# Fitting an antibody to a bacterial sulfite reductase

A tyrosine sits on a strand of our target, a bacterial sulfite reductase, just ahead of three consecutive glycines. It offers a ring to pack against and a hydroxyl to hydrogen-bond with, while a second tyrosine and charged helices lie nearby. All structures and outcomes here are predicted by a model, not measured.

The target: METAELQDKIFAFVQAAKGKKKLKEKDIINGMSAETGIDKDVVKKAMRGMIDVGRLMYSYGGGASSVEIPSEEYLREKGLIK

The starting antibody Fv: VH: QVQLQESGPGLVKPSETLSLTCTVSGFSDDSPIRHWVRQAPGKGLEWLGVILSPRQTDYNTPFTSRLTISVDTSKNQFSLKLSSVTAADTAVYYCARDNGEHIDHWGQGTLVTVSS VL: EIVLTQSPDFQSVTPKEKVTITCRASQSISSALHWYQQKPDQSPKLLIKHASTLESGIPSRFSGSGSGTDFTLTINSLEAEDAATYYCQQTNKPPLTFGQGTKLEIK

Computed backbone of the complex, before any changes:
């Protein structure tokens, strides 16, 4: 599976949880590895690549970090969109 | 297993920039989340900020204009720069690793004195 | 900003006694409260995570309880090596904050 295809699946996985469940990094890694059969280290690298470019982001609160889809406000604040 | 070590000058002149590096070693879970915390002599712990990824930082309110936290993933290092220092910035500076749930490792701390 | 207020600021204690330290948050932090021990010239050491979970390698005489705004660290039979300063920390909402500390000394 190509990295871009894996990243699209990761995005869909995170999007499905939006407003329902806070996802920790390991929830995404374990869930995507189980769903796709892809090695956890490969999933982790793909996911962190998405965070590096701003497609996903970490959120710190509620006693832990979570991985979320960034808001439009955040992206504008960071100069990633207008 | 995970070890953190602060490094940098112990003496910084007023109005200059305090610069520290933390080197992370060990292979436990490799969480990228890193904190800087300081403690003035005889005082309590003060959270300075966190770096969550190369582009995501969150700074304590008093430091938002003076503090920069950055990471060099190729060297397994992260750094702190605090500009325009005064004597009030004299403290022991700690770097810390966060496993995504809580801080689980602290560096040994390094004293930085701001003095002319 | 969430303010954490510890009580007492200082306590002189006798070995083998039970010691209770409290931490009160200015607003609810659920269970996102951690306890640290700091001995002189040492970095902080995590004792209790998420209000009540004992960190691996920490003696069972340490325990934590509470949720919401009121939290307690208990040492059930103080040992001489427990003389230290204790801090609570909240991670519910940035900026992350520490309590002012509680210093325990041996009588």
């Amino acid at each position: 599976m190509e990295t871009a295809e894996l990243q699209d699946k990761i995005f869909a996985f995170v999007q499905a949880a939006k407003g329902k469940k806070k996802l920790k990094e390991k929830d995404i890694i374990n869930g995507m590895s189980a769903e796709t059969g892809i090695d956890k280290d490969v999933v982790k690298k793909a996911m962190r690549g998405m965070i590096d470019v701003g497609r996903l982001m970490y959120s710190y609160g509620g006693g832990a970090s979570s991985v979320e889809i960034p808001s439009e406000e955040y992206l504008r604040e960071k100069g990633l969109i207008k | 297993q995970v070890q953190l070590q602060e490094s940098g000058p112990g003496l910084v002149k007023p109005s200059e920039t305090l610069s520290l590096t933390c080197t992370v070693s060990g292979f436990s879970d490799d969480s990228p989340i890193r904190h800087w915390v300081r403690q003035a002599p005889g005082k309590g712990l003060e959270w300075l900020g966190v770096i969550l990824s190369p582009r995501q930082t969150d700074y304590n309110t008093p430091f938002t204009s003076r503090l920069t936290i950055s990471v060099d993933t190729s060297k397994n290092q992260f750094s702190l720069k605090l500009s325009s220092v005064t004597a009030a910035d004299t403290a022991v500076y700690y770097c810390a690793r966060d496993n995504g749930e809580h801080i689980d490792h602290w560096g040994q701390g390094t004293l930085v004195t701001v003095s002319s | 900003e969430i303010v954490l207020t510890q009580s007492p600021d200082f306590q002189s204690v006798t070995p083998k006694e039970k010691v209770t330290i409290t931490c009160r948050a200015s607003q609810s932090i659920s269970s996102a409260l951690h306890w640290y021990q700091q001995k002189p010239d040492q970095s902080p050491k995590l004792l209790i995570k998420h209000a009540s979970t004992l960190e691996s390698g920490i003696p069972s005489r340490f325990s934590g309880s509470g949720s919401g705004t009121d939290f307690t660290l208990t040492i059930n039979s103080l040992e001489a090596e427990d003389a230290a300063t204790y801090y609570c920390q909240q991670t519910n909402k940035p900026p992350l904050t520490f309590g002012q500390g509680t210093k325990l000394e041996i009588k």

Numbering is sequential along each chain. H: and L: mark the binder's heavy and light chains, and target residues, such as our tyrosine, Tyr60, have no prefix. Each variant is made from and compared with the template, the best design so far, and replaces it only if predicted to be better.

## 1. L:N92D

Does L:N92D show enhanced affinity over the template? No, predicted affinity is comparable. This CDR-L3 position hydrogen-bonds to Gly62 backbone to backbone, which aspartate does just as asparagine does.

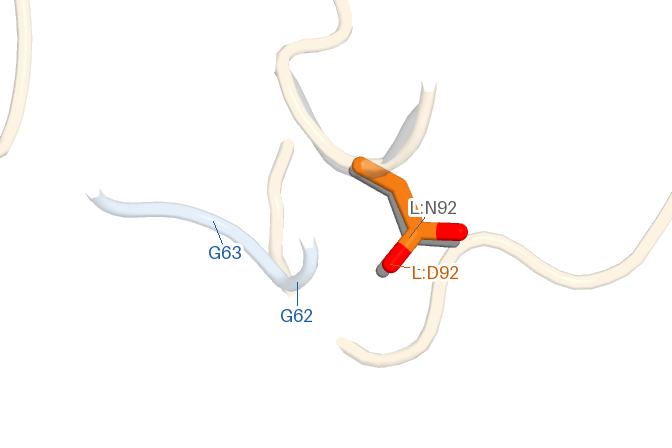
L:N92D beside Gly62 and Gly63, with the old side chain gray, the new one orange and target residues blue. These views use one predicted model apiece and draw its polar contacts as dashes; a bond that most other predictions lack is treated as absent in the text.

## 2. L:A32S

What is the net effect of L:A32S on binding? None is predicted. Alanine in CDR-L1 only grazes Gly62 and Gly63, and serine's hydroxyl adds no new interaction.

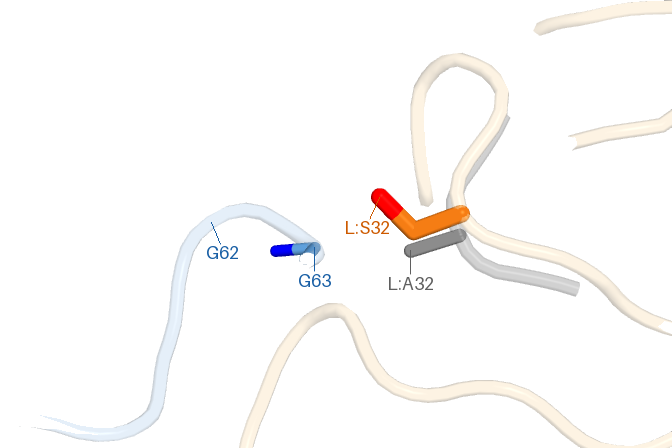
L:A32S near Gly62 and Gly63.

## 3. L:N92Y

Can we say that L:N92Y outperforms the template? No, modelled binding is on par. Tyrosine keeps the backbone bond and lies against Gly62, and the heavy chain gains some packing, all without evident benefit.

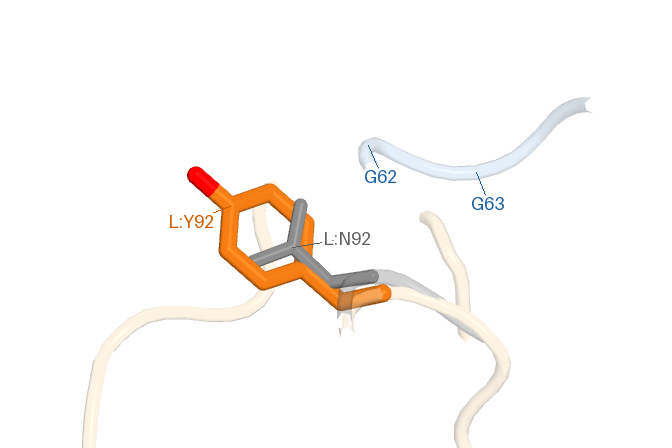
L:N92Y beside Gly62 and Gly63.

## 4. H:P54K and L:L96V

Do H:P54K and L:L96V make a weaker binder? It is predicted to be stronger, in fact, and becomes the template. In CDR-H2, lysine, like proline, hardly reaches Asp52, while in CDR-L3 valine largely gives up leucine's contact with Tyr60. These contacts don't explain the gain. Lysine may attract Asp52 from a distance, but neither substitution is tested alone.

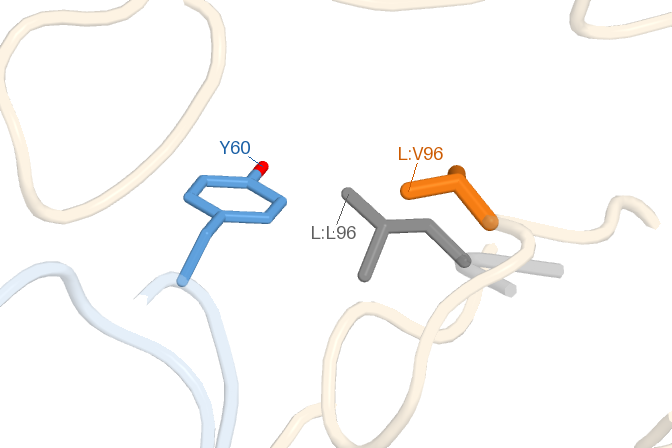
L:L96V next to Tyr60.

## 5. H:L52F and L:T91N

Is affinity enhanced by H:L52F with L:T91N? No, computed affinity is diminished. Phenylalanine in CDR-H2 rests on Tyr58 and Tyr60 as leucine does, but neighbouring H:Ser53 loses Tyr58. In CDR-L3, asparagine trades a backbone bond to Gly63 for simple packing. Either change could be responsible.

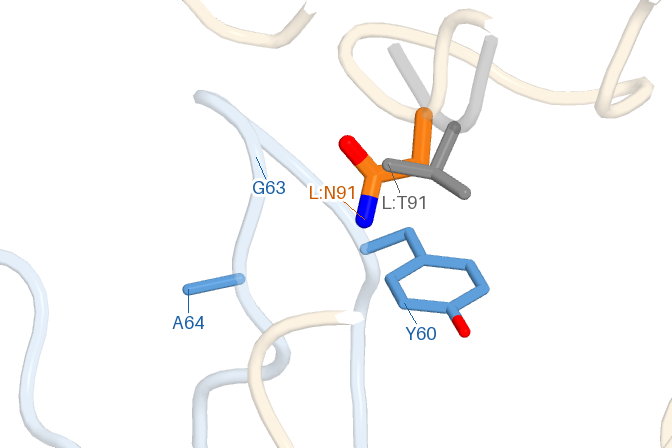
L:T91N with Tyr60, Gly63 and Ala64.

## 6. L:N92Y and L:V96L

What do L:N92Y and L:V96L do to binding overall? We expect no net effect. Tyrosine adds packing against Gly62, leucine regains Tyr60, and H:Lys54 settles against Asp52. H:His35 leaves Tyr60, perhaps offsetting those additions.

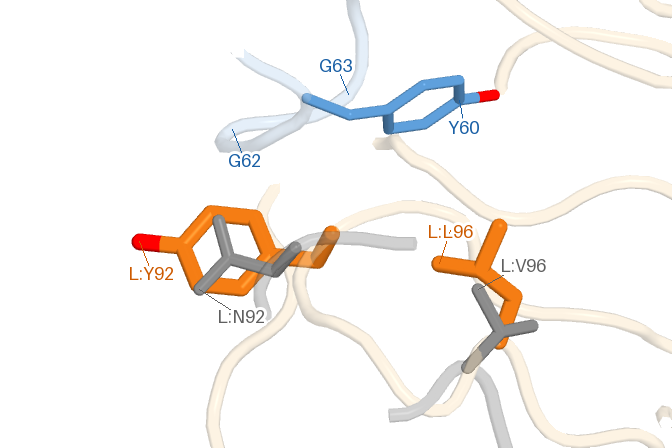
L:N92Y and L:V96L with Tyr60, Gly62 and Gly63.

## 7. H:S31T and H:L52K

Does the H:S31T and H:L52K variant outperform the template? No, it is predicted to underperform. Threonine in CDR-H1 stays at the fringe near Arg48, like serine. Lysine keeps leucine's contacts with both tyrosines, but H:Asp98 loses its hydrogen bond to Tyr60. A charge may be poorly accommodated against these rings.

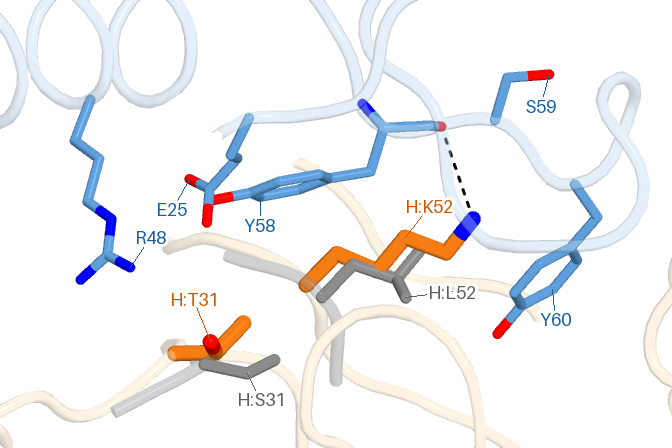
H:S31T and H:L52K with Glu25, Arg48, Tyr58 and Tyr60.

## 8. H:Q56L and H:E101G

Might H:Q56L with H:E101G weaken the binder? Yes, it is predicted to be far weaker. In CDR-H2, glutamine lies against Met57 and Tyr58 and hydrogen-bonds to the Tyr58 backbone. Leucine cannot make that bond, and meets Met57, Tyr74 and Lys78. Glycine in CDR-H3 also removes a salt bridge to Lys24, so we cannot apportion the loss.

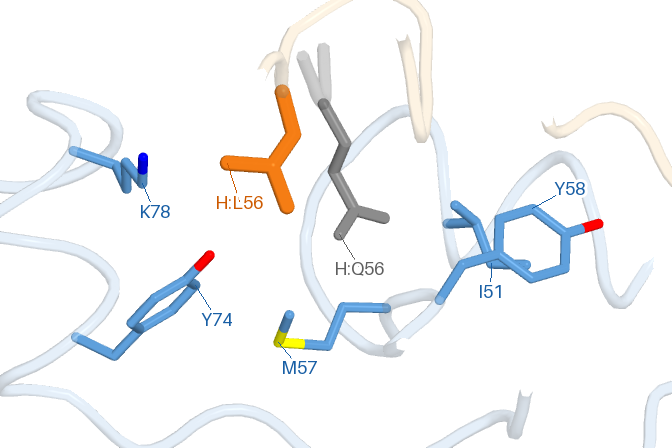
H:Q56L with Met57, Tyr58, Tyr74 and Lys78.

## 9. L:P94M and L:V96L

Do L:P94M and L:V96L enhance affinity? Yes, predicted affinity is enhanced, and both enter the template. Methionine takes over proline's contact with Tyr60, and leucine reaches the ring that valine only brushes. Longer hydrophobic side chains in CDR-L3 plausibly enclose it better. Restoring leucine brings no gain in variant 6, which hints at methionine or the pairing.

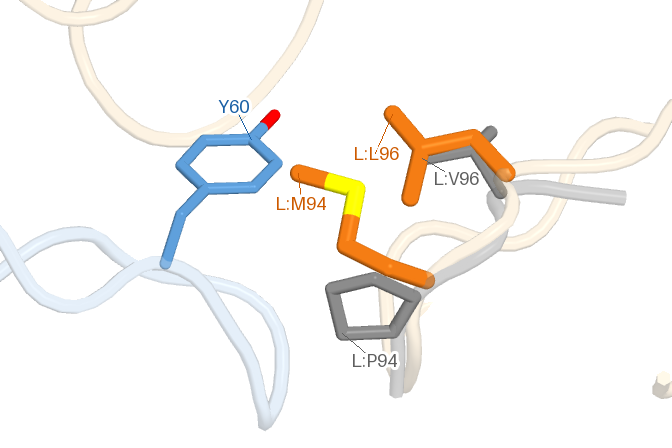
L:P94M and L:V96L beside Tyr60.

## 10. L:N92T

What is the net result of L:N92T? Modelled binding is essentially unchanged. Threonine preserves asparagine's backbone bond to Gly62, again suggesting that the side chain matters little here.

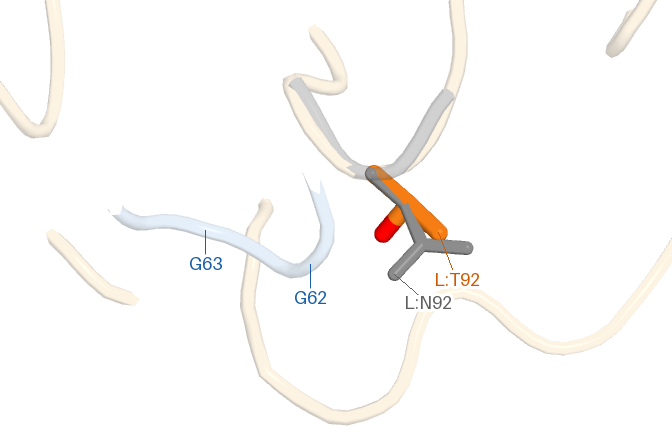
L:N92T beside Gly62 and Gly63.

## 11. H:D98L and L:N92D

Is it fair to say that H:D98L with L:N92D beats the template? No, its predicted binding falls far short. H:Asp98 in CDR-H3 both touches and hydrogen-bonds to Tyr60, whereas leucine scarcely meets it, and H:Ile33 and H:Leu52 lose the ring too. L:N92D keeps its Gly62 bond and is neutral alone in variant 1, so suspicion falls on H:D98L.

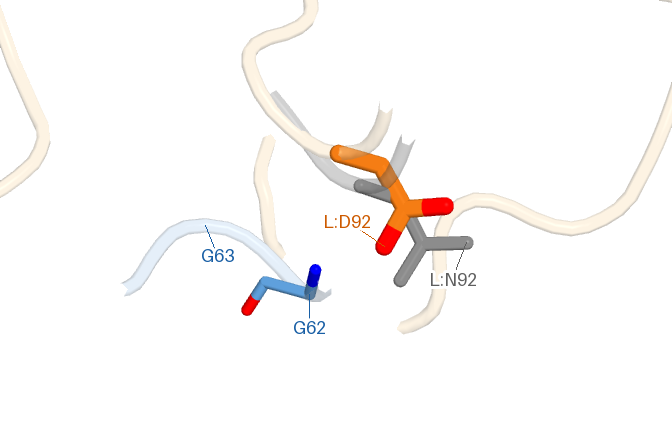
L:N92D with Gly62 and Gly63.

## 12. H:Q56M

Would H:Q56M give a weaker binder? Yes, a much weaker one, by prediction. Methionine lies against Ile51 and Met57 but loses both the packing and the hydrogen bond that glutamine makes with Tyr58. This substitution stands alone, and it suggests that hydrophobic contact cannot replace an amide bonded to the strand's backbone.

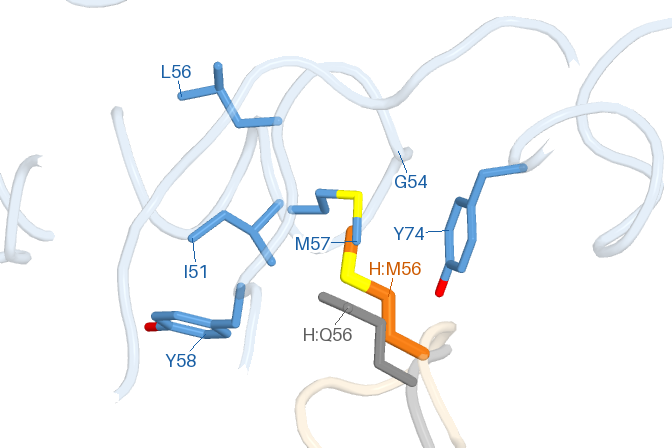
H:Q56M with Ile51, Met57 and Tyr58.

## 13. H:R55Y and L:N92D

Does affinity rise with H:R55Y and L:N92D? No, it is computed to be comparable. In CDR-H2, tyrosine gives up arginine's hydrogen bond to the Asp52 backbone but still touches Asp52 and Leu80. It adds Val53 and a backbone hydrogen bond with Lys78, apparently an even trade. L:Asp92 keeps the Gly62 bond.

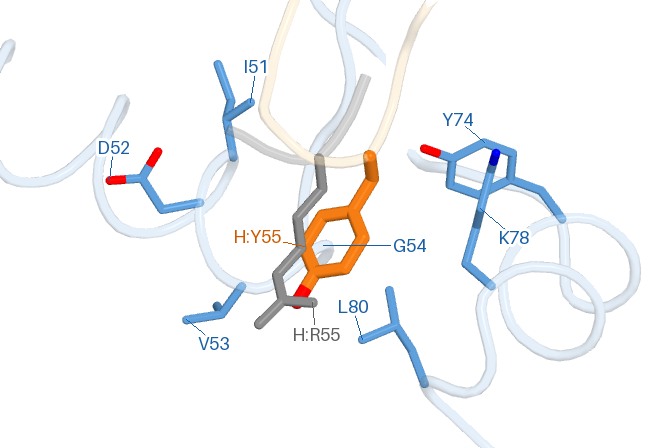
H:R55Y with Asp52, Val53, Lys78 and Leu80.

## 14. H:I33F

Where does H:I33F leave binding on balance? A net gain is predicted, and this variant becomes the template. Isoleucine in CDR-H1 contacts only Tyr60, while phenylalanine spans Tyr58, Tyr60 and Ser65. Its broad ring probably fills the space beside the two tyrosines more completely.

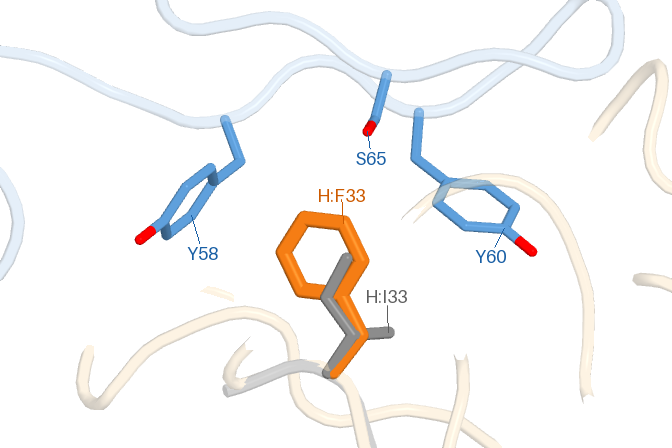
H:I33F with Tyr58, Tyr60 and Ser65.

## 15. H:F33E and L:A32R

Do H:F33E and L:A32R outperform the template? No, modelled binding is far worse. Glutamate hydrogen-bonds to Ser65 but abandons both tyrosines, and the bond from H:Asp98 to Tyr60 disappears. Arginine bonds to the Gly62 backbone, which alanine only grazes. Replacing an aromatic ring with a charge seems the likelier cause, though arginine may contribute.

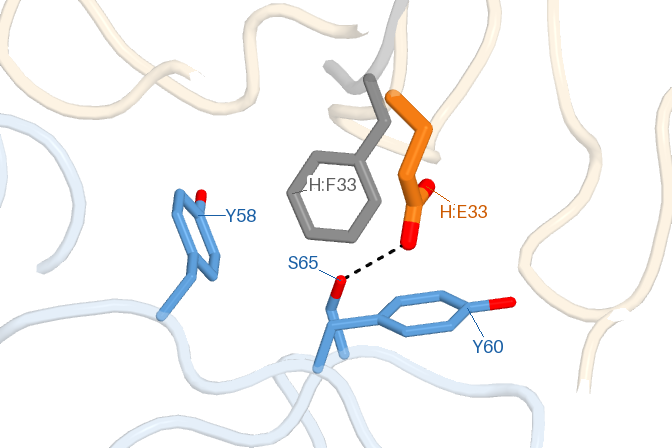
H:F33E with Tyr58, Tyr60 and Ser65.

## 16. H:S53M and H:E101H

Is the binder weaker with H:S53M and H:E101H? Yes, it is expected to be much weaker. Methionine in CDR-H2 extends serine's Tyr58 contact to Arg48 and Ile51. Histidine touches Ala64 and makes a backbone hydrogen bond with Tyr60, but forfeits the Lys24 salt bridge. Variant 8 loses that bridge too, which implicates it without isolating it.

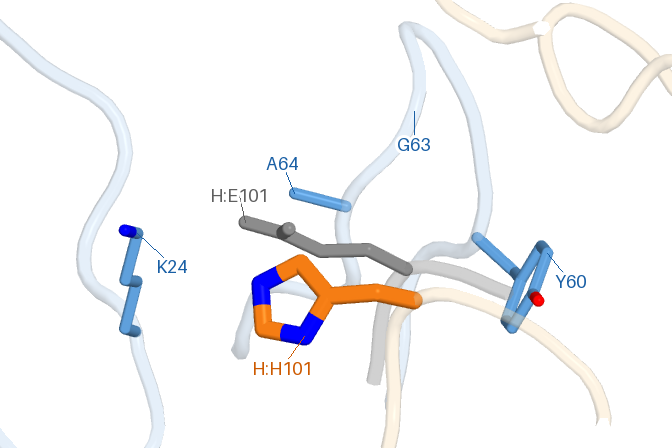
H:E101H with Lys24, Tyr60 and Ala64.

## 17. L:T91N

Does L:T91N alone enhance affinity? No, predicted affinity is comparable. Here asparagine keeps threonine's backbone bond to Gly63 and adds packing and a hydrogen bond with Tyr60, while H:Phe33 loses that ring. This points toward H:L52F as the trouble in variant 5, although the templates differ.

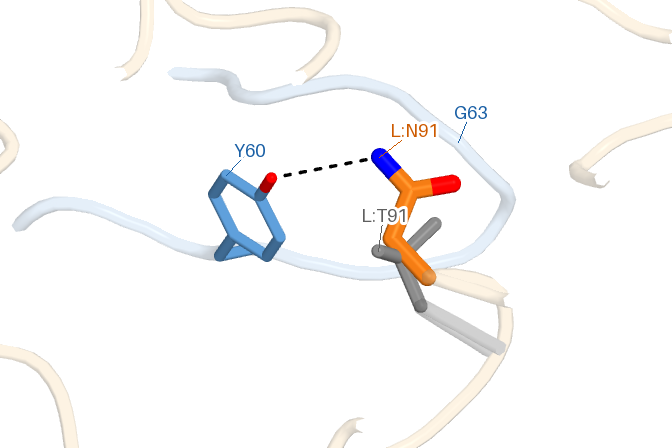
L:T91N with Tyr60 and Gly63.

## What the target wants

The best design overall is variant 14: VH: QVQLQESGPGLVKPSETLSLTCTVSGFSDDSPFRHWVRQAPGKGLEWLGVILSKRQTDYNTPFTSRLTISVDTSKNQFSLKLSSVTAADTAVYYCARDNGEHIDHWGQGTLVTVSS VL: EIVLTQSPDFQSVTPKEKVTITCRASQSISSALHWYQQKPDQSPKLLIKHASTLESGIPSRFSGSGSGTDFTLTINSLEAEDAATYYCQQTNKMPLTFGQGTKLEIK

It carries H:I33F, H:P54K and L:P94M, with L:Leu96 restored. It is predicted to bind far better than the start, and its interface is modelled with confidence.

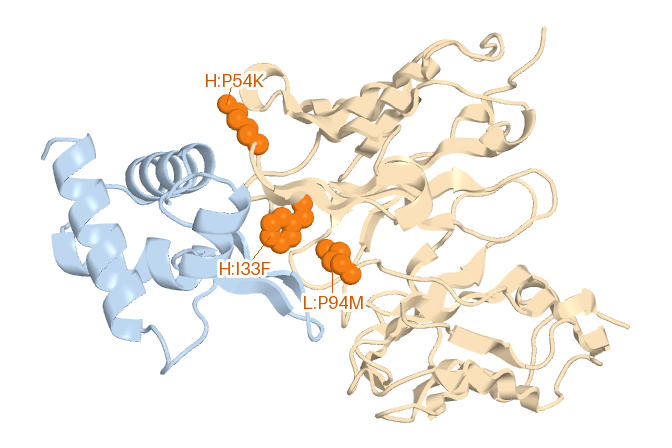
The final complex, with the target pale blue, the binder pale orange and side chains that differ from the start as orange spheres.

So what do the predictions favor? They favor hydrophobic cover for the two tyrosines: aromatic H:Phe33 and aliphatic H:Leu52 across both Tyr58 and Tyr60, with L:Met94 and L:Leu96 against Tyr60.

They also favor specific polar partners around that core. The clearest is the amide of H:Gln56 at the Tyr58 backbone. Paired substitutions support carboxylates at H:Asp98 for Tyr60 and H:Glu101 for Lys24 and, more tentatively, a positive H:Lys54 near Asp52. The glycine loop is held through the backbones of L:Thr91 and L:Asn92, where single substitutions make little difference.

The predictions argue against placing charges at H:33 or H:52, and against trading those polar partners for extra packing. A side chain that touches more of this target is not necessarily predicted to bind it better.